# Notebook: an antibody Fv on the strand edge and Pro-Phe loop of a DUF4873 protein

## The surface being covered

The binder covers a strand edge together with a neighbouring loop rich in Pro and Phe. Acidic side chains, exposed backbone and greasy rings lie close together there. The target is a DUF4873 domain-containing protein from Nocardia, and the binder is an antibody Fv with a heavy chain (HC) and a light chain (LC). Structures and outcomes alike are computed, not measured.

Target sequence: MTDYDYVGPATVTVGGRDIAVELVLRGHFQGIDGIYRWYGRIRPNPELATAVGDRAEGTVETSFGTAAAVFGDLDFWDRYRVSGRSTPPFFVPKCLADLDDPATTG

Starting design: VH: QVQLQQSGADLVRPGASVKLSCTASGFTFTNNDMHWVKQRPEQGLEWIGRIDPKNGKTKYAPKFQDKATLTADTSSNTAYLQLSSLTSEDTAVYYCGRIQGDGSWGQGTTLTVSS VL: DIVMTQSQKLMSTSVGDRVSITCKASQIINNLLAWYQQKPGQSPKPLIYLASNRYTGVPDRFTGSGSGTDFTLTINNVQSDDLADYFCLQLYSLPLTFGAGTKLELK

Backbone model:
Amino acid sequence: MTDYDYVGPATVTVGGRDIAVELVLRGHFQGIDGIYRWYGRIRPNPELATAVGDRAEGTVETSFGTAAAVFGDLDFWDRYRVSGRSTPPFFVPKCLADLDDPATTG
Amino acid sequence: QVQLQQSGADLVRPGASVKLSCTASGFTFTNNDMHWVKQRPEQGLEWIGRIDPKNGKTKYAPKFQDKATLTADTSSNTAYLQLSSLTSEDTAVYYCGRIQGDGSWGQGTTLTVSS
Amino acid sequence: DIVMTQSQKLMSTSVGDRVSITCKASQIINNLLAWYQQKPGQSPKPLIYLASNRYTGVPDRFTGSGSGTDFTLTINNVQSDDLADYFCLQLYSLPLTFGAGTKLELK
Repeated sequence: MTDYDYVGPATVTVGGRDIAVELVLRGHFQGIDGIYRWYGRIRPNPELATAVGDRAEGTVETSFGTAAAVFGDLDFWDRYRVSGRSTPPFFVPKCLADLDDPATTG
Repeated sequence: QVQLQQSGADLVRPGASVKLSCTASGFTFTNNDMHWVKQRPEQGLEWIGRIDPKNGKTKYAPKFQDKATLTADTSSNTAYLQLSSLTSEDTAVYYCGRIQGDGSWGQGTTLTVSS
Repeated sequence: DIVMTQSQKLMSTSVGDRVSITCKASQIINNLLAWYQQKPGQSPKPLIYLASNRYTGVPDRFTGSGSGTDFTLTINNVQSDDLADYFCLQLYSLPLTFGAGTKLELK
């Protein structure tokens, strides 16, 4: 097993454009606020660089489903960071209610 | 707790349409795509499509593009599968499911199409 | 469409045995494969996610292995409660596709 919760293809939507990418994602519950946070890196993609620039908001869609996301923070290898909160676009092996209302997951 | 409650068994005539429902509780409906699956004994499980309830965006398997229509009502936390021009091939058990997050499935709705 | 092939349709076994159920994908799907159990009259129940991780509450006699195209669900020390259909699901790309299933029966 790798350190990732998802490795595979996704469709990123930014500025009304759908862009096919490859990415890796992980997620954890933040200890302080109880909010599930997920994040990862998108393999270099010139079309994505044109659409995102420095920072953009949009969605990530996998075969599992769609989640709101923020894109930015290009790394040394020209991979954008992608991040979001609450229900991710992948499977989470947690208690069934934990993802949807961080104020009640205490 | 997470629950997907599907509508009860239905018996319909060929050529009619039917609308099956799936009501969600225990999670934020608008943050989760809803998937639909058809099950027949000899053909197994077939993915029909999914809907993003936040904006109504859908994706369908090619086989079901002219057969199924997925909708969602965010005020009642209910997803719908409408099947049109029913034939005996539509006799099956239909499941709704949430795959992102915890992987929950509804109990299934048996649809029987009979003359 | 990604075709998921379970070559064994029916497997007969005895309590205490080890059985292995295979699933082959028509292309590389990384580890994006799940295993489900279904008993008569019930909805499918998840067993394994990401090819090898057990869903909460699944006994450790169920183990998943494999990656890429070839996957195996192994049931150690088979119990009478394990009488069911077992099928794989690929979660790599849409349309989602299922194996045809393997029925496990006890003698």

Numbering runs sequentially along each chain. In the starting model, HC Arg50 and Lys59 pair with target Glu61, HC Asp33 hydrogen-bonds to target Thr66, and HC Gln100 and Gly101 work along the target's 88–92 loop. LC Tyr49, Leu50 and Tyr55 cover target Asp5, Phe91 and Pro93, while LC Leu91 sits against target Phe64.

## CDR-H1 beside target Thr66 and Asp100

The first mutant carries HC Asn31 to Leu in CDR-H1 and LC Leu91 to Met in CDR-L3. It is predicted to bind about as tightly as the starting design, so the running best stays. Met91 keeps its backbone hydrogen bond to target Ser63 and its contact with Phe64, probably because Met is nonpolar like Leu. HC Leu31 only grazes target Thr87, much as Asn31 did.

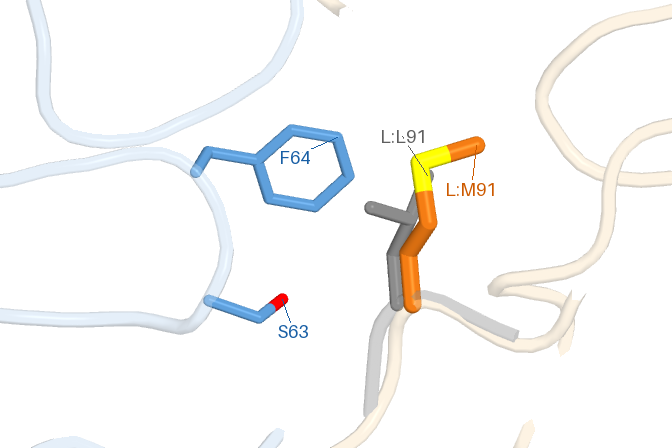
Close-up of LC Leu91 to Met with target Ser63 and Phe64; the old side chain is gray, the new one orange and the target's residues blue. Each close-up shows one of several predicted models, with close polar atoms joined by dashes; a bond that most other predictions lack is treated as absent in the text.

The next mutant makes three HC changes: Gly26 to Asn and Asn32 to Ile in CDR-H1, and Ser104 to Gly in CDR-H3. Predicted binding is again level, and nothing is carried forward. Ile32 swaps a slight brush with target Thr87 and Asp100 for a nonpolar contact with Leu96. That gain may be offset by hydrogen bonds lost elsewhere, including one from HC Asp33 to the backbone of target Thr66. Positions 26 and 104 make no lasting contact after the change.

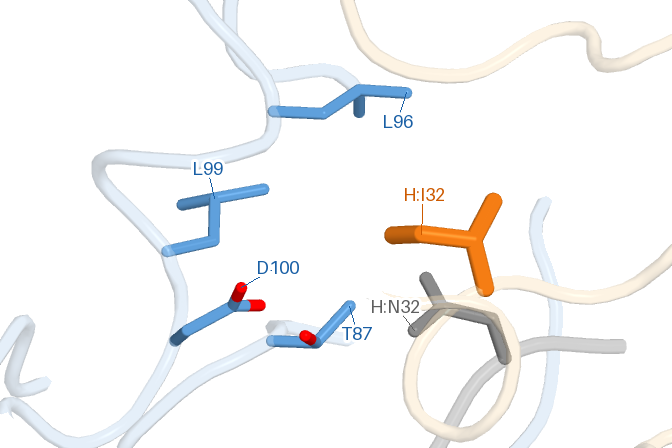
Close-up of HC Asn32 to Ile with target Thr87, Leu96, Leu99 and Asp100.

HC Asp33 to Ala and HC Ile99 to Asp come together in the next mutant, which is also predicted to match the running best. The pose shifts. Ala33 loses Asp33's hydrogen bonds to target Thr66, yet Asp99 still rests against target Phe64. New hydrogen bonds from HC Gln100 to the backbone of target Phe90 and Val92 may make up the difference. The design stays as it was.

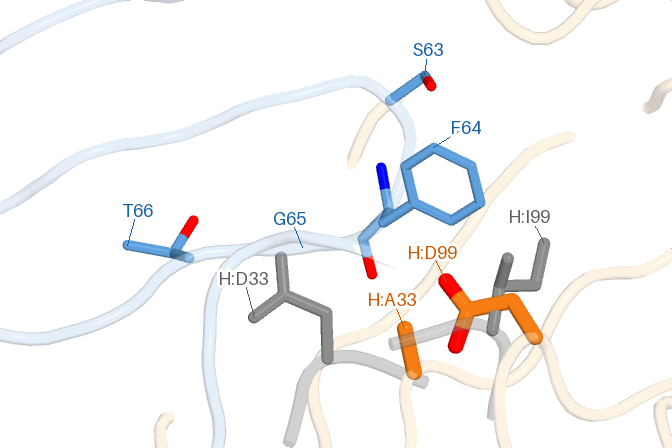
Close-up of HC Asp33 to Ala and HC Ile99 to Asp with target Ser63, Phe64, Gly65 and Thr66.

Next, HC Asn32 in CDR-H1 changes to Pro and LC Asn53 in CDR-L2 changes to Lys. This mutant is predicted to bind far more weakly and is dropped. Asn32 had only a light touch on target Thr87 and Asp100, and Asn53 had no steady contact, so little was there to lose directly. The model finds no reliable placement for either new residue. Pro is rigid and may disturb the loop, but the pairing leaves the blame open.

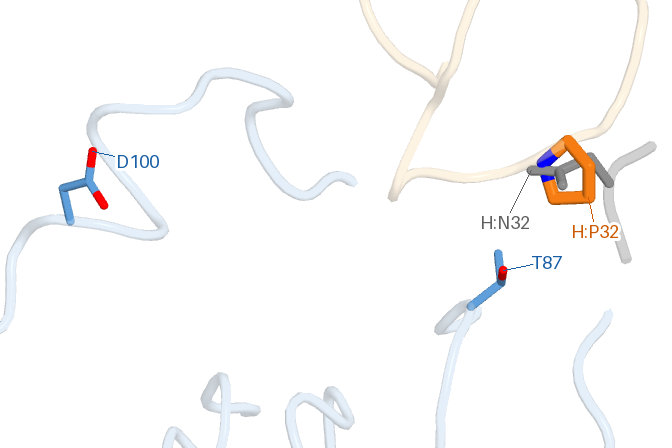
Close-up of HC Asn32 to Pro with target Thr87 and Asp100.

## The LC patch, HC position 33 and CDR-L3

Three LC changes arrive together: Tyr49 to Ser, Leu50 to Arg and Tyr55 to Gln. The mutant is predicted to hold level with the running best, which stays. Ser49 keeps target Phe91 but gives up Pro93, while Gln55 touches both. Arg50 forms a salt bridge with target Asp5 and hydrogen-bonds to the backbone of Tyr4. The new charge pairing may be balanced by lost contacts, among them LC Leu32 against target Phe64.

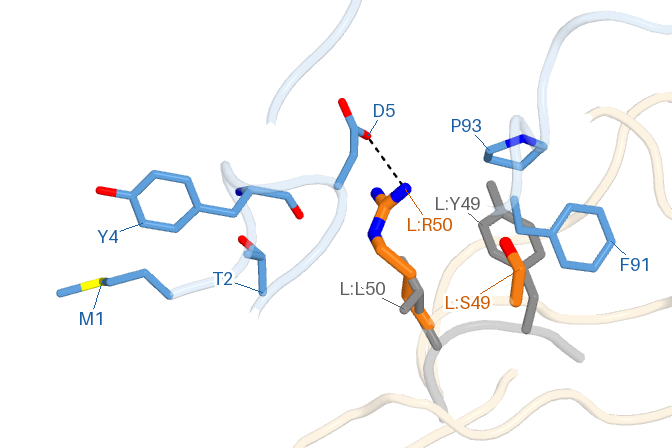
Close-up of LC Leu50 to Arg and LC Tyr49 to Ser with target Met1, Thr2, Tyr4, Asp5, Phe91 and Pro93.

The following mutant has HC Asp33 to Phe and HC Asp102 to Ile. It is predicted to strengthen binding, and both changes are carried forward. The pose shifts: Phe33 trades Asp33's hydrogen bonds for broad contact from target Glu61 to Thr66, and Ile102 moves from target Leu96 to Lys94. Greater nonpolar contact at position 33 is a plausible reason, though the two changes cannot be separated.

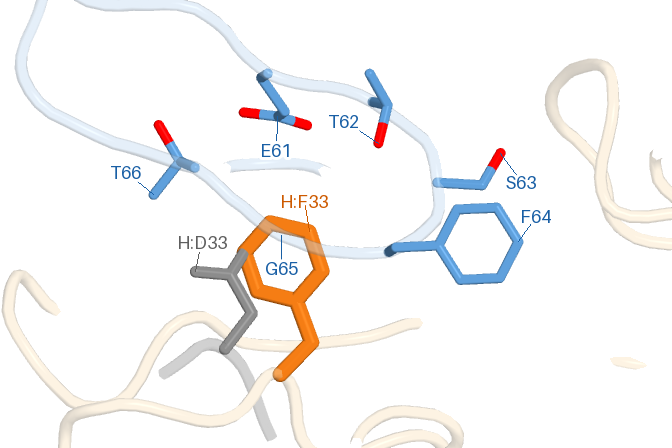
Close-up of HC Asp33 to Phe with target Glu61, Thr62, Ser63, Phe64, Gly65 and Thr66.

Now HC Asn31 changes to Ile and HC Phe33 to Leu. Binding is predicted to weaken greatly, so Asn31 and Phe33 stay. Ile31 gains contact with target Asp100, an ill-matched partner for a greasy side chain. Leu33 reaches only target Gly65, where Phe33 had covered the whole stretch, and losing that ring contact may matter in this background. Extra polar contacts from HC Arg50 and Lys59 do not rescue the prediction.

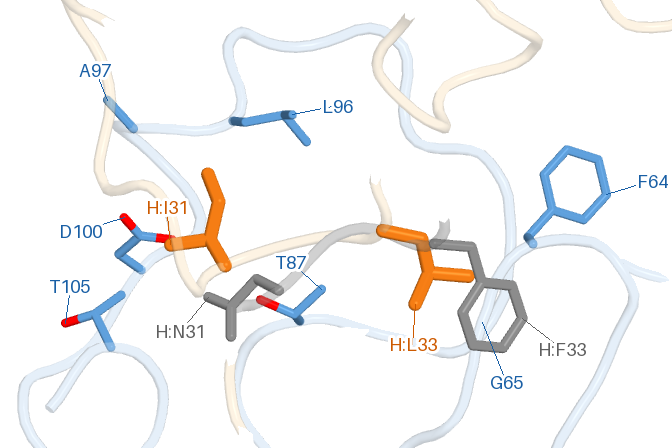
Close-up of HC Phe33 to Leu and HC Asn31 to Ile with target Phe64, Gly65, Thr87, Leu96, Ala97, Asp100 and Thr105.

The next mutant alters LC alone: Asn53 to Lys, Leu91 to His and Ser93 to Asp. It is predicted to bind far more weakly, and the running best is kept. Leu91 had paired its backbone with target Ser63 and its side chain with Phe64; Ser93 lay lightly beside Ser63. None of the replacements is placed reliably. His is more polar than Leu and may suit Phe64 less well, but no change is tested alone.

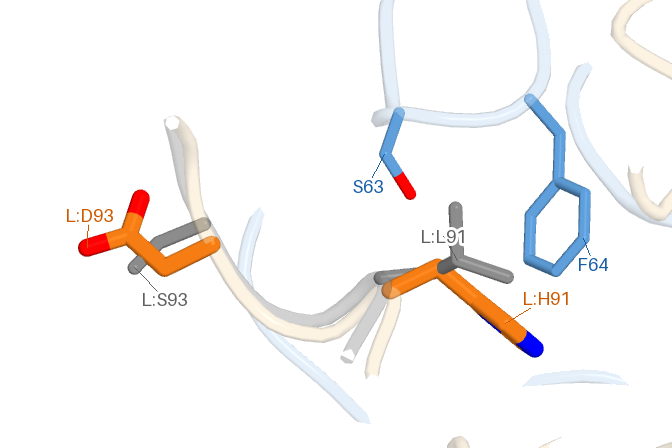
Close-up of LC Leu91 to His and LC Ser93 to Asp with target Ser63 and Phe64.

## The tip of CDR-H3 and LC position 50

HC Ile102 to Thr is combined with LC Leu50 to Arg. This mutant is predicted to bind more tightly, and both changes join the running best. Thr102 lets go of target Lys94, while Arg50 moves from target Phe91 to Asp5. Opposite charges make Arg50 a sensible neighbour for Asp5, but Arg50 earlier came out level in other company, so the credit stays shared. HC Gly101 also gains a backbone pairing with target Val92.

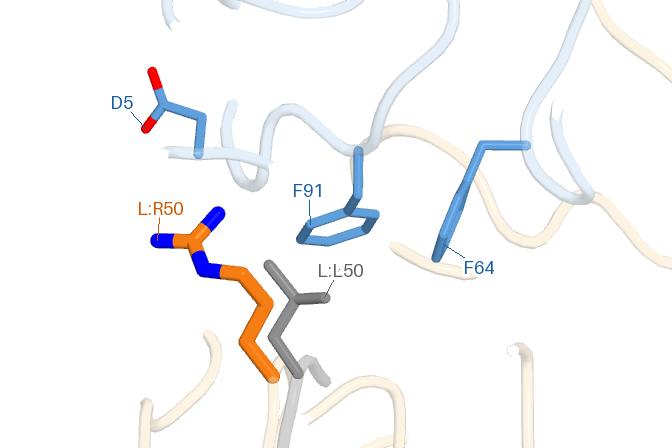
Close-up of LC Leu50 to Arg with target Asp5, Phe64 and Phe91.

HC Gly101 to Ala and LC Tyr92 to Lys follow. The predicted loss of binding is large, and neither change is kept. Gly101 had paired backbone to backbone with target Val92; Tyr92 had lain against target Pro9 and hydrogen-bonded to Glu22. The new residues have no trustworthy placement. Lys lacks the aromatic ring that met Pro9, which may contribute, but the effect of Ala101 cannot be separated out.

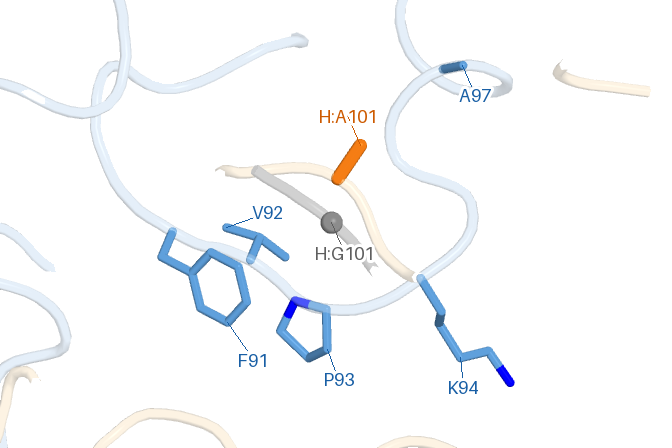
Close-up of HC Gly101 to Ala with target Phe91, Val92, Pro93, Lys94 and Ala97.

The mutant with HC Thr102 to Asn and LC Arg50 back to Leu is predicted to bind about equally well, so Thr102 and Arg50 remain. Asn102 grazes target Lys94. Leu50 leaves Asp5 and returns to Phe91, a nonpolar match that may largely replace the charge attraction. Arg at LC 50 therefore looks acceptable rather than essential.

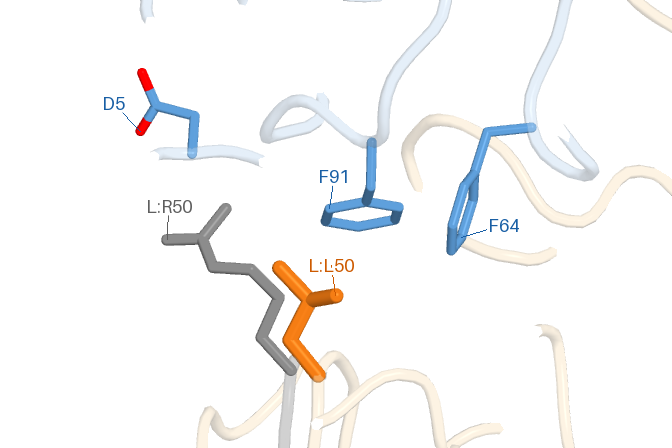
Close-up of LC Arg50 to Leu with target Asp5, Phe64 and Phe91.

## The target's Phe91 loop and the heavy-chain centre

HC Gly26 to Thr is paired with LC Tyr49 to Leu. The mutant is predicted to weaken binding and goes no further. Leu49 keeps target Phe91 and adds Phe64 but loses Pro93, while Thr26 stays at the fringe. The contacts do not settle the cause, since Ser49 also lost Pro93 earlier without a predicted penalty.

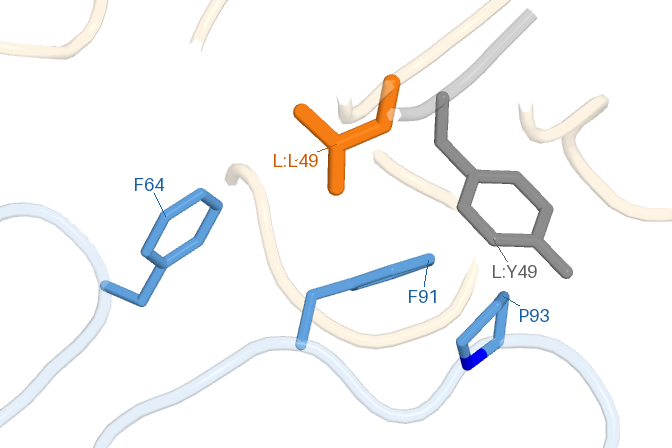
Close-up of LC Tyr49 to Leu with target Phe64, Phe91 and Pro93.

Three changes meet in the next mutant: HC Phe33 to Tyr, HC Arg98 to Asn and LC Leu91 to Trp. It is predicted to bind more weakly, leaving the running best in place. Tyr33 hydrogen-bonds to the backbone of target Thr66 but covers less of the strand. Trp91 keeps Leu91's contacts and adds Phe91. Asn98 cannot replace the salt bridge between HC Arg98 and target Asp98, a likely part of the loss.

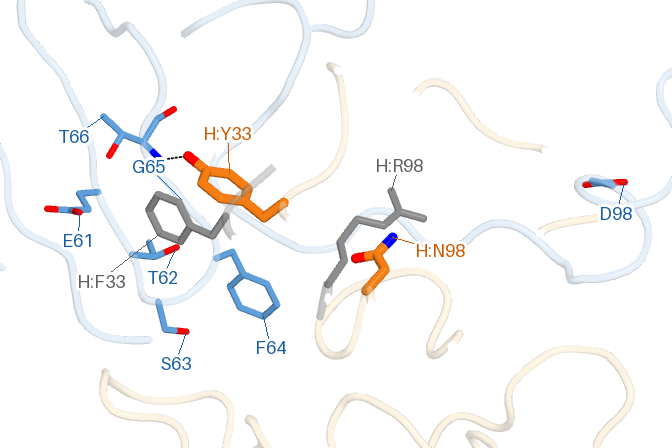
Close-up of HC Phe33 to Tyr and HC Arg98 to Asn with target Glu61, Thr62, Ser63, Phe64, Gly65, Thr66 and Asp98.

The next mutant holds HC Asp52 to Ile, HC Gly101 to Met and LC Tyr49 to Phe. Binding is predicted to be far weaker, and all three are set aside. Phe49 keeps Tyr49's contacts, and Ile52 stays at the edge of target Thr66, as Asp52 did. Met101 loses the backbone pairing with target Val92; its added bulk may be unwelcome where Gly has no side chain.

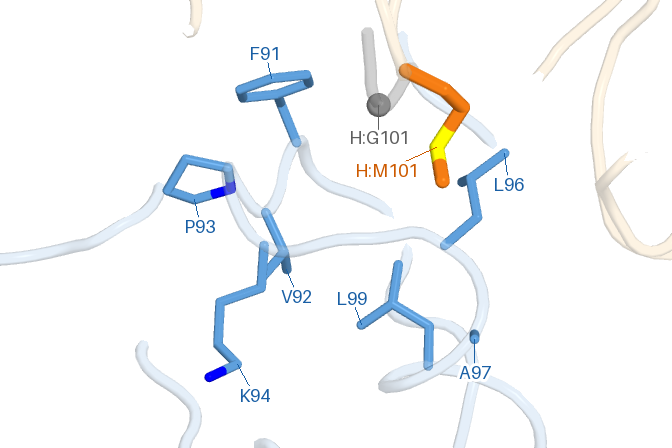
Close-up of HC Gly101 to Met with target Phe91, Val92, Pro93, Lys94, Leu96, Ala97 and Leu99.

HC Gly101 to Asn and LC Arg50 to Tyr come next. This mutant too is predicted to bind more weakly, so Gly101 and Arg50 stay. Yet Asn101 keeps the pairing with target Val92 and adds side-chain hydrogen bonds to the backbone of Val92 and Lys94, while Tyr50 touches Asp5, Phe64 and Phe91. The contacts alone do not explain the loss.

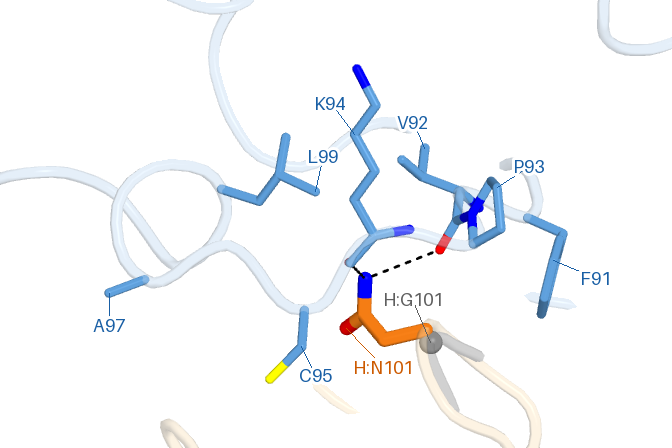
Close-up of HC Gly101 to Asn with target Phe91, Val92, Pro93, Lys94, Cys95, Ala97 and Leu99.

Another mutant takes HC Phe33 back to Asp, with HC Asp52 to Asn and HC Gly103 to Ala. It is predicted to strengthen binding, and all three changes are carried forward. Asp33 regains its hydrogen bonds to target Thr66 despite lying near the like-charged Glu61. Asn52 still only skims Thr66, and Ala103 gains target Phe91. Removing the negative charge of Asp52 near acidic Glu61 may help, but the changes are not separated.

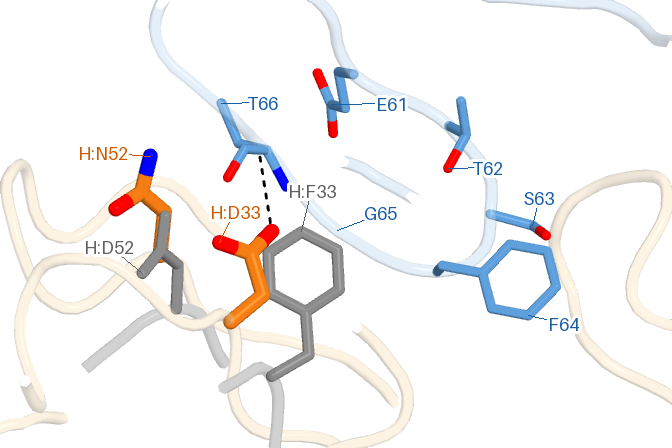
Close-up of HC Phe33 to Asp and HC Asp52 to Asn with target Glu61, Thr62, Ser63, Phe64, Gly65 and Thr66.

That last mutant is the overall best, predicted to bind far more tightly than the starting design. It differs from the start by HC Asp52 to Asn, HC Asp102 to Thr, HC Gly103 to Ala and LC Leu50 to Arg; HC 33 is Asp again.

Final design: VH: QVQLQQSGADLVRPGASVKLSCTASGFTFTNNDMHWVKQRPEQGLEWIGRINPKNGKTKYAPKFQDKATLTADTSSNTAYLQLSSLTSEDTAVYYCGRIQGTASWGQGTTLTVSS VL: DIVMTQSQKLMSTSVGDRVSITCKASQIINNLLAWYQQKPGQSPKPLIYRASNRYTGVPDRFTGSGSGTDFTLTINNVQSDDLADYFCLQLYSLPLTFGAGTKLELK

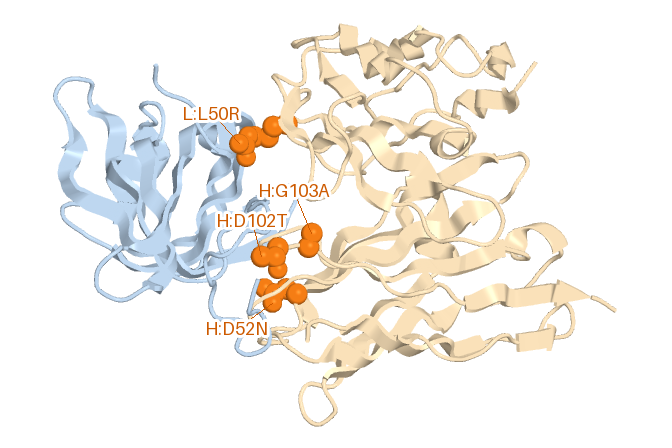
The whole final complex, with the target pale blue, the binder pale orange and the side chains that differ from the start as orange spheres.

## What this target wants from a binder

The predictions favor positive charge facing the target's acidic side chains: in the final model, HC Arg50 and Lys59 meet Glu61, HC Lys57 meets Asp18 and Glu61, and LC Arg50 meets Asp5. LC Arg50 is optional, since Leu there came out level.

HC 33 has no single answer. Asp, which hydrogen-bonds to Thr66, and Phe, which covers the strand, both appear in improved designs; Leu and Tyr appear only in weaker ones, always with other changes.

HC 101 is best left as Gly, beside Val92. Ala, Met and Asn all coincide with predicted losses, though never alone. HC 102 tolerates variety, and a small Ala at HC 103 is compatible with the best design.

On the light chain, a nonpolar Leu or Met at 91 suits Phe64, while mutants with His or Trp there fare worse. Tyr92 is worth keeping against Pro9, and Tyr49 against Phe91 and Pro93, although Ser49 was tolerated once. Pro at HC 32 and Lys at LC 53 are best avoided, with the caution that neither was tried alone.